The binder covered a broad surface of an ester cyclase from Actinomycetota, where a phenylalanine-rich loop and nonpolar helical faces are bordered by arginines and a lysine. All structures and outcomes here came from a prediction model rather than measurement, and real binding may differ.

Target: MAVAGEENKRVYRRYIELLNAQDFGALDEVVNPEKYREICVGFTRGWVDLPEAVTSLEKVVAGIPDLHARIDDVAADGDRVYARLTVTGTNSGRFFGAPPTGRSYEASMFDYARIEDGRIVERIQQSDTLSQLTQMYGGAAKKAAVAGAGLLGAAALLALGRRRRGRPGLLRGLAAF

Starting minibinder, 79 residues: MSSSEKFYDKVYSELSKKLSKIKSNKEKVLFILRFAAKLADKLLDKIDDPNISNEQKQEYNIQLLVVKIIAITFLSKYF

Predicted complex (target, then binder):
């Protein structure tokens, strides 16, 4: 029913509002704290619960106090919501222990949420983390040059490993980037 | 000082010291990639261990993020 899809989109928009306001204590309005699980692709390895997700988000906003997610598009299909967002912020605080650089970033994010009884029970987010970190920590260095160096380094290590004794763990470590 | 700050300082200092002994920017870049890849691989082994607590897994995920930050920071100095 179209009414259910509109309500699920409203729940998702409210969730993003609460995150932008950094009102994490109010998340019970829009998430089910007992069922909630999340994957942040490129950061978490596997599912995390709500307390872990909030703890990580607190560290993110400590490093990026002006973090803001703008919903660019949102769609619902049954109990599932899909969104495209633009995330912005300035690295003005310590970010997971790294000193601030004072640099700003803008990156895309795709988000998926599953909703039961008006509350989010599952979230999977995919952020352009390489772009974010390169903008925050790459300085004026060209993003293409940094990415190109990574590719050349990986190719060199692959060639070295084949000649002597392969180091599959080294390839996996490089792929984590 | 938080554990992630201690980890950042330790890895940053170790990599910086090792890089000071390398003259060529090309060799510095290759060393950074190798150093970061080895450390990331060790962290992935720890994260994938089914016997660690969720708290330990979160700590290693944060350390992996820190390794990525340090690698990008140093790569940008020598490109």
């Amino acid at each position: 029913m179209a009414v259910a899809g509109e309500e699920n989109k409203r729940v998702y928009r409210r969730y993003i509002e609460l995150l932008n306001a950094q009102d994490f204590g109010a998340l019970d309005e829009v998430v089910n704290p007992e069922k909630y699980r999340e994957i942040c692709v490129g950061f978490t390895r596997g599912w995390v619960d709500l307390p872990e997700a909030v703890t990580s988000l607190e560290k993110v906003v400590a490093g990026i106090p002006d973090l803001h997610a703008r919903i660019d598009d949102v769609a619902a299909d049954g109990d599932r919501v899909y969104a495209r967002l633009t995330v912005t912020g300035t690295n003005s605080g310590r970010f997971f222990g790294a000193p601030p650089t004072g640099r700003s970033y803008e990156a895309s994010m795709f988000d998926y949420a599953r909703i039961e009884d008006g509350r989010i029970v599952e979230r999977i987010q995919q952020s352009d983390t390489l772009s974010q970190l390169t903008q925050m920590y790459g300085g004026a260095a060209k993003k293409a040059a940094v990415a190109g160096a990574g590719l050349l380094g990986a190719a060199a290590l692959l060639a070295l490993g084949r000649r002597r004794r392969g180091r599959p763990g080294l390839l996996r470590g490089l792929a984590a980037f | 000082m938080s554990s992630s700050e201690k980890f950042y300082d330790k890895v940053y200092s170790e990599l910086s010291k090792k890089l000071s002994k390398i003259k060529s920017n090309k060799e510095k870049v290759l060393f950074i990639l190798r150093f970061a890849a080895k450390l990331a691989d060790k962290l992935l082994d720890k994260i994938d261990d089914p016997n660690i607590s969720n708290e330990q897994k979160q700590e290693y995920n944060i350390q992996l993020l820190v390794v990525k930050i340090i690698a990008i920071t140093f790569l940008s100095k020598y490109f």

The binder's first helix rested against the target's R94–P99 loop, its second offered acidic side chains to target R45 and R172, and its third lay across the nonpolar patch around target F95, L133 and Y137. A script made each set of edits on the best design so far, the incumbent.

Binding-wise, the Y8R/N61D design was predicted to be severely impaired. In the first helix, Y8 had rested on target G97, A98 and P99, a nonpolar stretch that probably suits a ring better than a charge. N61, in the third helix, had only grazed the target. No reliable complex emerged to show which edit mattered.

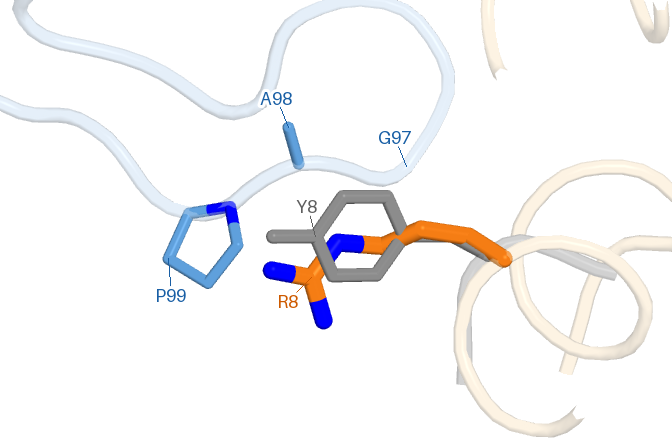
Y8R beside target G97, A98 and P99, with the old side chain gray, the new one orange and target residues blue. In every panel, a dashed line is a polar contact in that particular model; the text goes by what most predictions agree on, which may be fewer bonds.

S4T/D45K made predicted binding weaker. Threonine settled against target F96, but the charge reversal in the second helix removed a salt bridge to target R172, and binder D41 lost its backbone hydrogen bond to that arginine. Those losses plausibly outweighed the added packing.

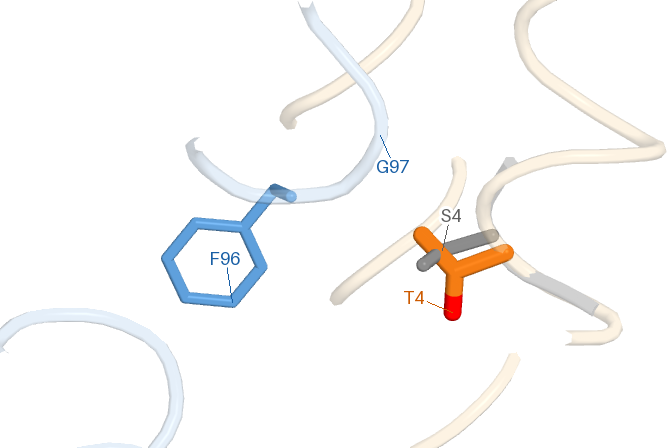
S4T beside target F96 and G97.

For I62V/V66M/K68F/I69H, the expected strength of binding shrank sharply. In the third helix, K68 had hydrogen-bonded to the backbone of target G42 and A176, which a phenylalanine side chain cannot do. I69 had nestled among target F95, A98, L133 and Y137, perhaps too greasy a spot for histidine. The binder could not be placed reliably.

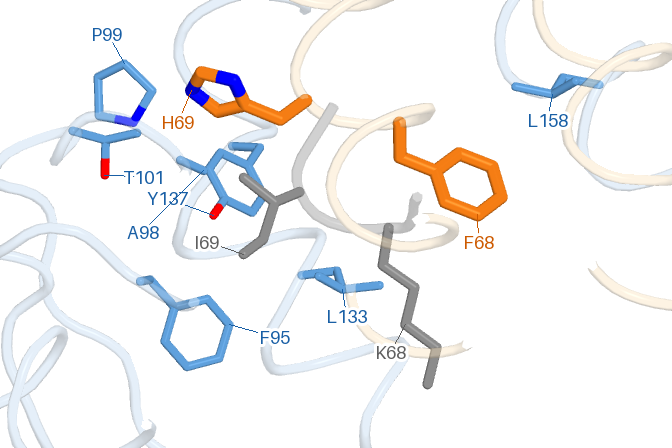
I69H and K68F with target F95, A98, L133 and Y137.

Next came S4R/R34N, with a computed effect that was strongly unfavorable for binding. R4 reached target F96 but brought its positive charge near target K59, a likely source of repulsion. In the second helix, N34 only skimmed the target, as the arginine had.

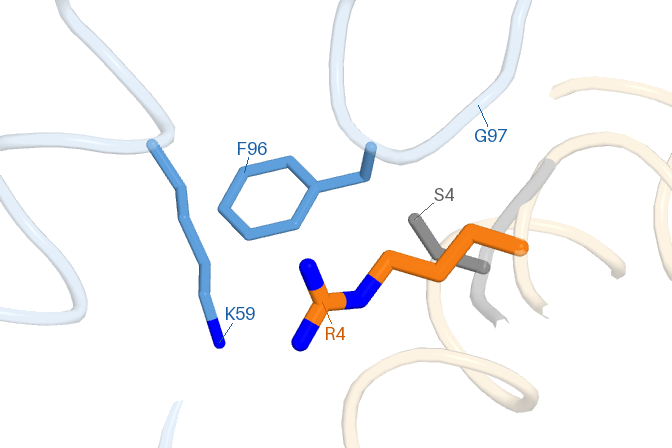
S4R near target K59, F96 and G97.

The modelled effect of L33I/A37P/K68R/I72P on binding was highly detrimental. A37 had fitted against target L170, G173 and L174, and I72 against target L133 and Y137. Proline interrupts helical hydrogen bonding, so placing one in each of two contact helices may explain why no convincing complex formed.

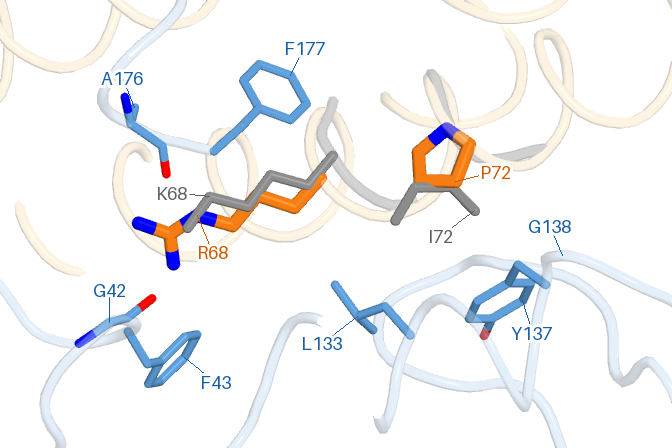
K68R and I72P laid onto the incumbent's pose, near target G42, L133, Y137 and F177.

In predicted binding, R34E/V66L was improved, and it became the incumbent. Where R34 had made little contact, E34 formed salt bridges with target R162 and R167. Leucine, longer than valine, turned a glancing contact with target F96 into packing against F96 and A98. Binder L33 also gained contact with target L151 and A154. Both charge and fit may have helped.

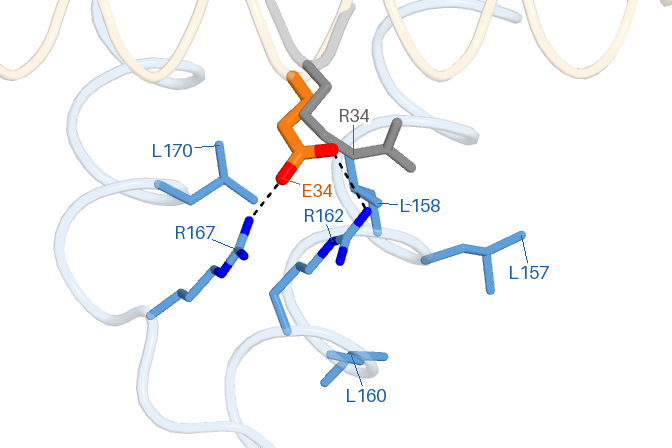
R34E with target R162, R167 and L170.

E5D/L66K/K68G/L75I made expected binding much weaker. E5 had paired with target R94, and L75 had touched target L151. With no dependable pose, the cause is uncertain, but a charge facing target F96 and the removal of binder K68's side chain are reasonable suspects.

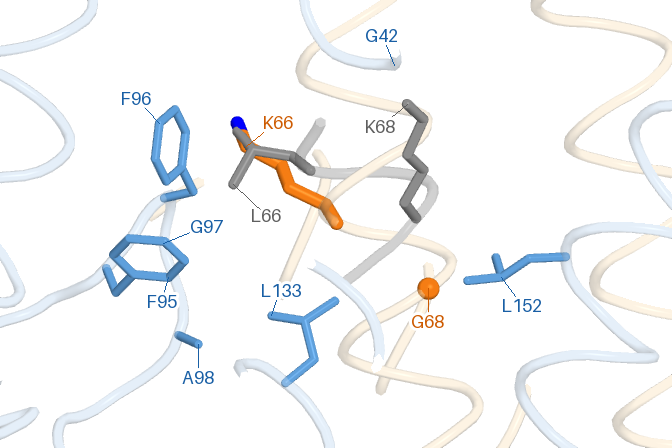
L66K and K68G with target G42, F96, A98 and L133.

For S4A/K38E/Q58A/I62S, computed binding strength persisted at about the same level, so the incumbent stayed. E38 replaced a like-charge encounter with a salt bridge to target R167. The smaller residues gave up a hydrogen bond to target F96 and packing against target E52 and F96, while binder N61 and L65 gained contacts. The changes may have cancelled.

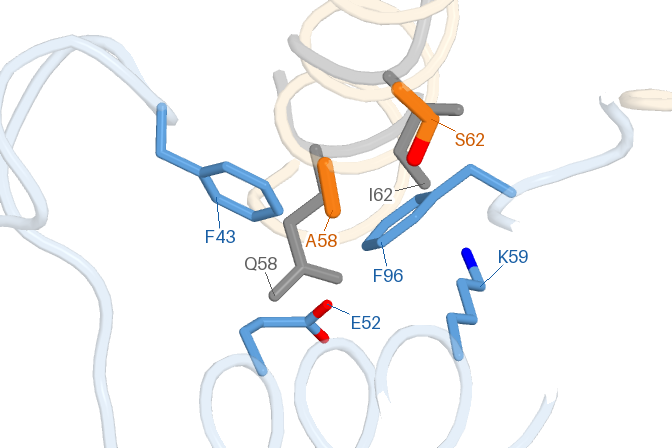
I62S and Q58A near target E52, K59 and F96.

With E5Q/E34K/A40S/L66I, the predicted effect was unfavorable for binding. Q5 lost the salt bridge to target R94, and K34 lost those to target R162 and R167, facing the latter with a like charge. I66 merely brushed target F96, suggesting that shape matters there as well as hydrophobicity.

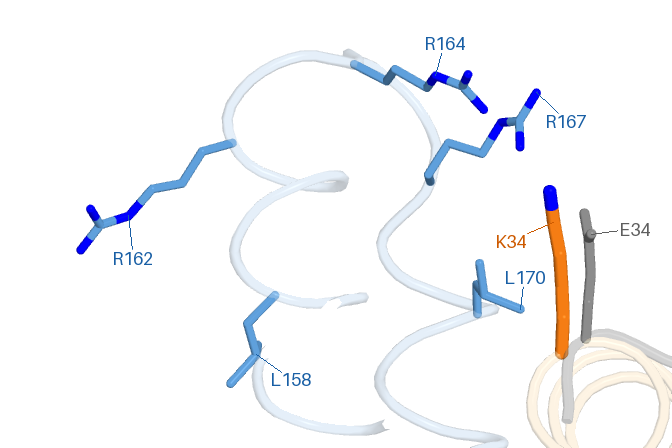
E34K near target R162, R164 and R167.

The modelled effect of K38E/N61K on binding was roughly neutral, and neither edit was kept. E38 again paired with target R167, while K61 leaned on target F43 as the asparagine had. An extra salt bridge did not guarantee a better design, perhaps because exposed charges are already well solvated.

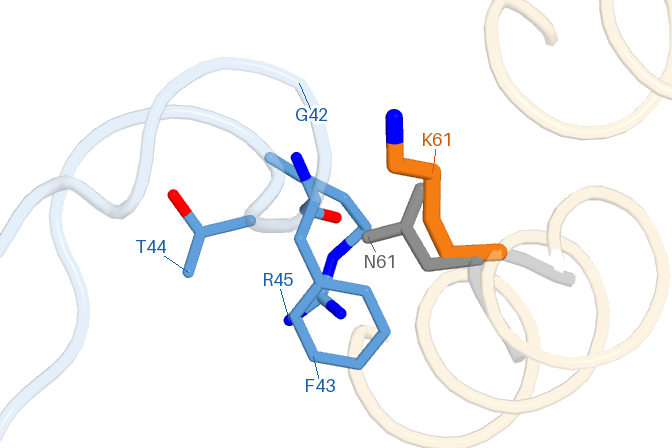
N61K beside target F43, T44 and R45.

Binding-wise, K38E/D41S was predicted to be essentially unchanged, leaving the incumbent in place. E38 gained its bridge to target R167, while S41 gave up the aspartate's bonds to target R172 and hydrogen-bonded to the backbone of target G169. It looked like an even trade.

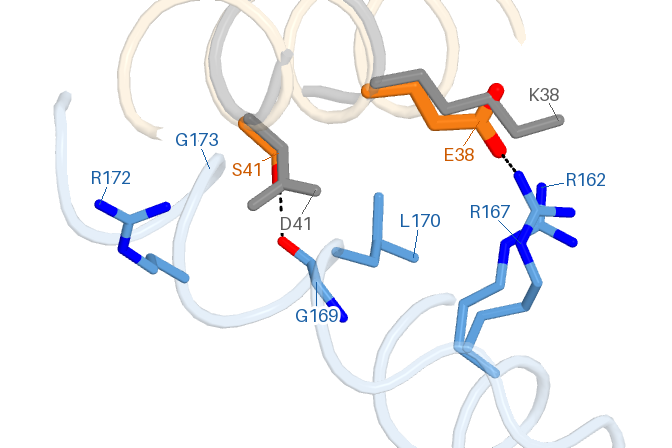
D41S and K38E with target R167, G169 and R172.

E34D/K38R/I62V/L66A made computed binding far weaker. D34 kept the negative charge but lost the salt bridges, apparently lacking glutamate's reach. R38 sat near the like charges of target R165 and R167, and A66 surrendered leucine's packing against target F96 and A98.

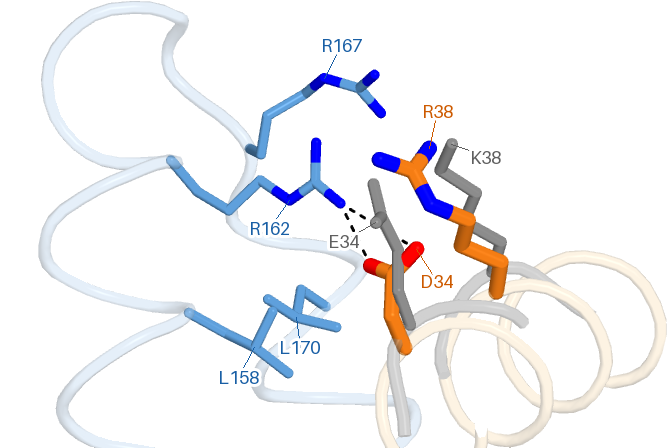
E34D and K38R near target R162, R167 and L170.

For K38T/D41A/L65M/T73S, the expected strength of binding shrank. A41 made neither aspartate's salt bridge to target R172 nor serine's hydrogen bond to target G169. In the third helix, M65 exchanged contact with target L133 for F95. Either change could have contributed.

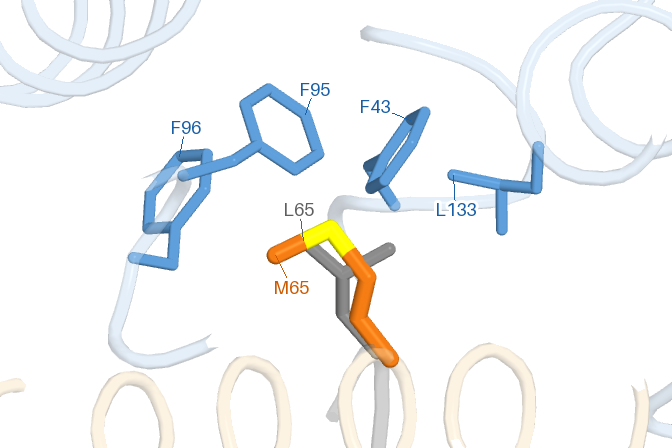
L65M among target F43, F95, F96 and L133.

Then came L33V/D41E, predicted to be about neutral for binding and not retained. The shorter V33 withdrew from target L151 and A154, and E41 kept touching target G169 but lost the bonds to R172. New packing of binder L44 and L64 against target A176 may have compensated.

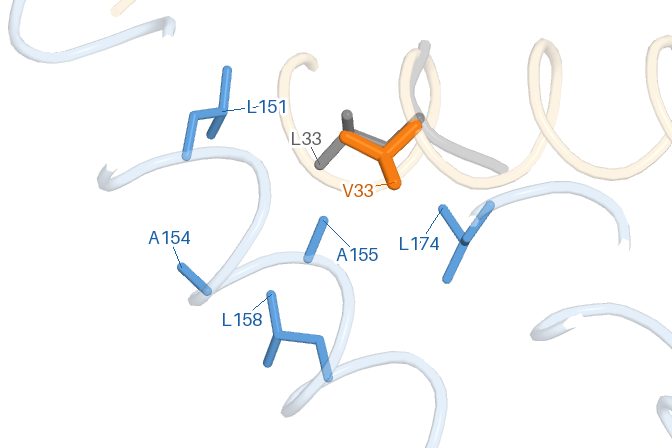
L33V with target L151, A154, A155 and L174.

The predicted effect of D41S/Q58M/I62D/L75Y on binding was favorable, and all four edits joined the incumbent. S41 hydrogen-bonded to the backbone of target G169, and M58 touched target T55 as well as E52. D62 added a salt bridge to target K59 while staying against F96, a sensible match where a nonpolar patch meets a charge. Y75 lay against target A147 and G150, small residues that leave room for a ring. No single edit could be credited.

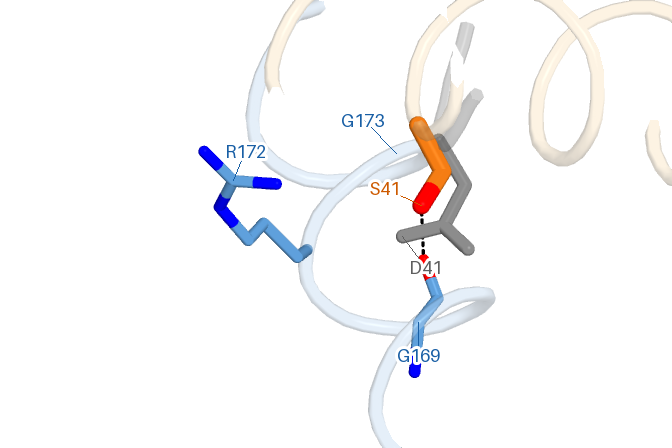
D41S beside target G169, R172 and G173.

In modelled binding, K68H/I72S was badly impaired. Histidine kept touching target L133 but lost lysine's hydrogen bonds to the backbone of target G42 and A176. Small, polar S72 gave up packing against target L133, T134 and Y137. The binder shifted and lost second-helix contacts too, suggesting that one or both positions anchored it.

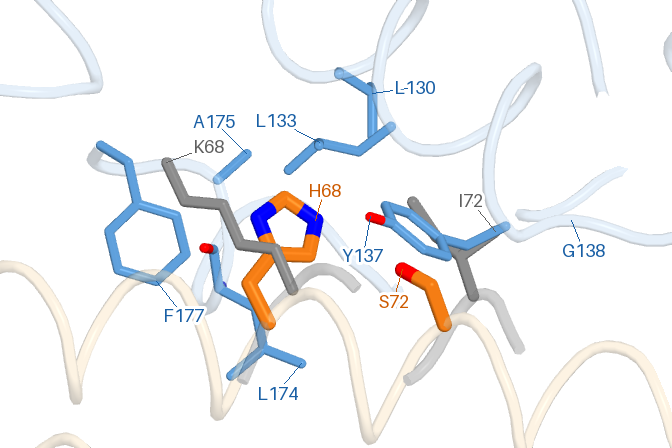
K68H and I72S with target L133, Y137 and F177.

S4G/L39K made predicted binding stronger, and both edits were carried forward. Like serine, G4 only grazed target F96 and G97, and binder position 39 had no consistent contact before or after. Elsewhere, binder Y75 gained a hydrogen bond to the backbone of target G150, and binder M58 left target T55. The edited residues' own contacts did not explain the gain.

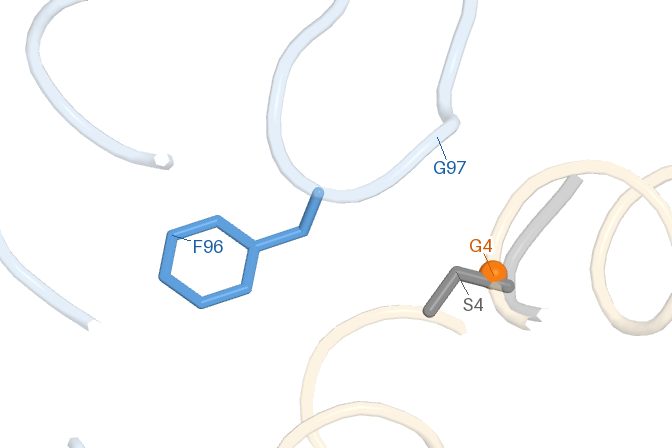
S4G beside target F96 and G97.

For E34Q/M58I/L66F/K68W, computed binding strength fell steeply. Q34 removed the charge that had paired with target R167, while bulky rings replaced the leucine beside target F96 and the lysine bonded to the target's backbone. Crowding and lost polar bonds are plausible causes, though there was no trustworthy pose to inspect.

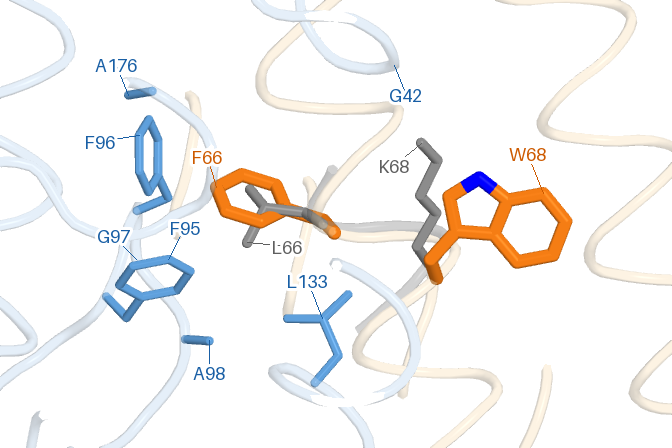
L66F and K68W with target G42, F96, A98 and A176.

The best design overall carried S4G/R34E/L39K/D41S/Q58M/I62D/V66L/L75Y. It was predicted to bind far better than the start, with a confidently modelled interface.

Final sequence: MSSGEKFYDKVYSELSKKLSKIKSNKEKVLFILEFAAKKASKLLDKIDDPNISNEQKMEYNDQLLLVKIIAITFYSKYF

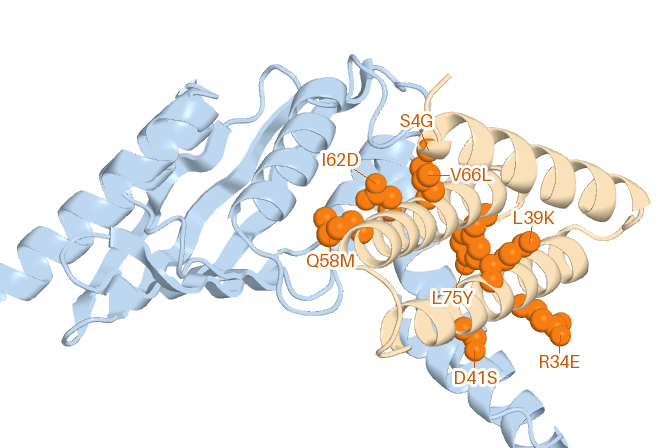
The final complex, with the target pale blue, the binder pale orange and side chains that differ from the start as orange spheres.

Against this target, the predictions favor a nonpolar third-helix face, with binder L65, L66, I69 and I72 covering target F95, F96, A98, L133 and Y137. Within that face they favor lysine at 68, which reaches the backbone of target G42 and A176. Every design that replaced K68 or L66 fared worse, although always with other edits present. Binder Y8 and Y75 add rings against small target residues.

Around this core, the predictions favor acids facing the target's positive charges: binder E5 for target R94, E34 for R167, D45 and D48 for R172, and D62 for K59. Glutamate appears to suit binder position 34 better than aspartate, position 41 accepts serine or an acid, and position 4 seems best kept small. The results argue against prolines in the contact helices, added positive charges beside the target's basic residues, and shrunken or charged replacements for the nonpolar core.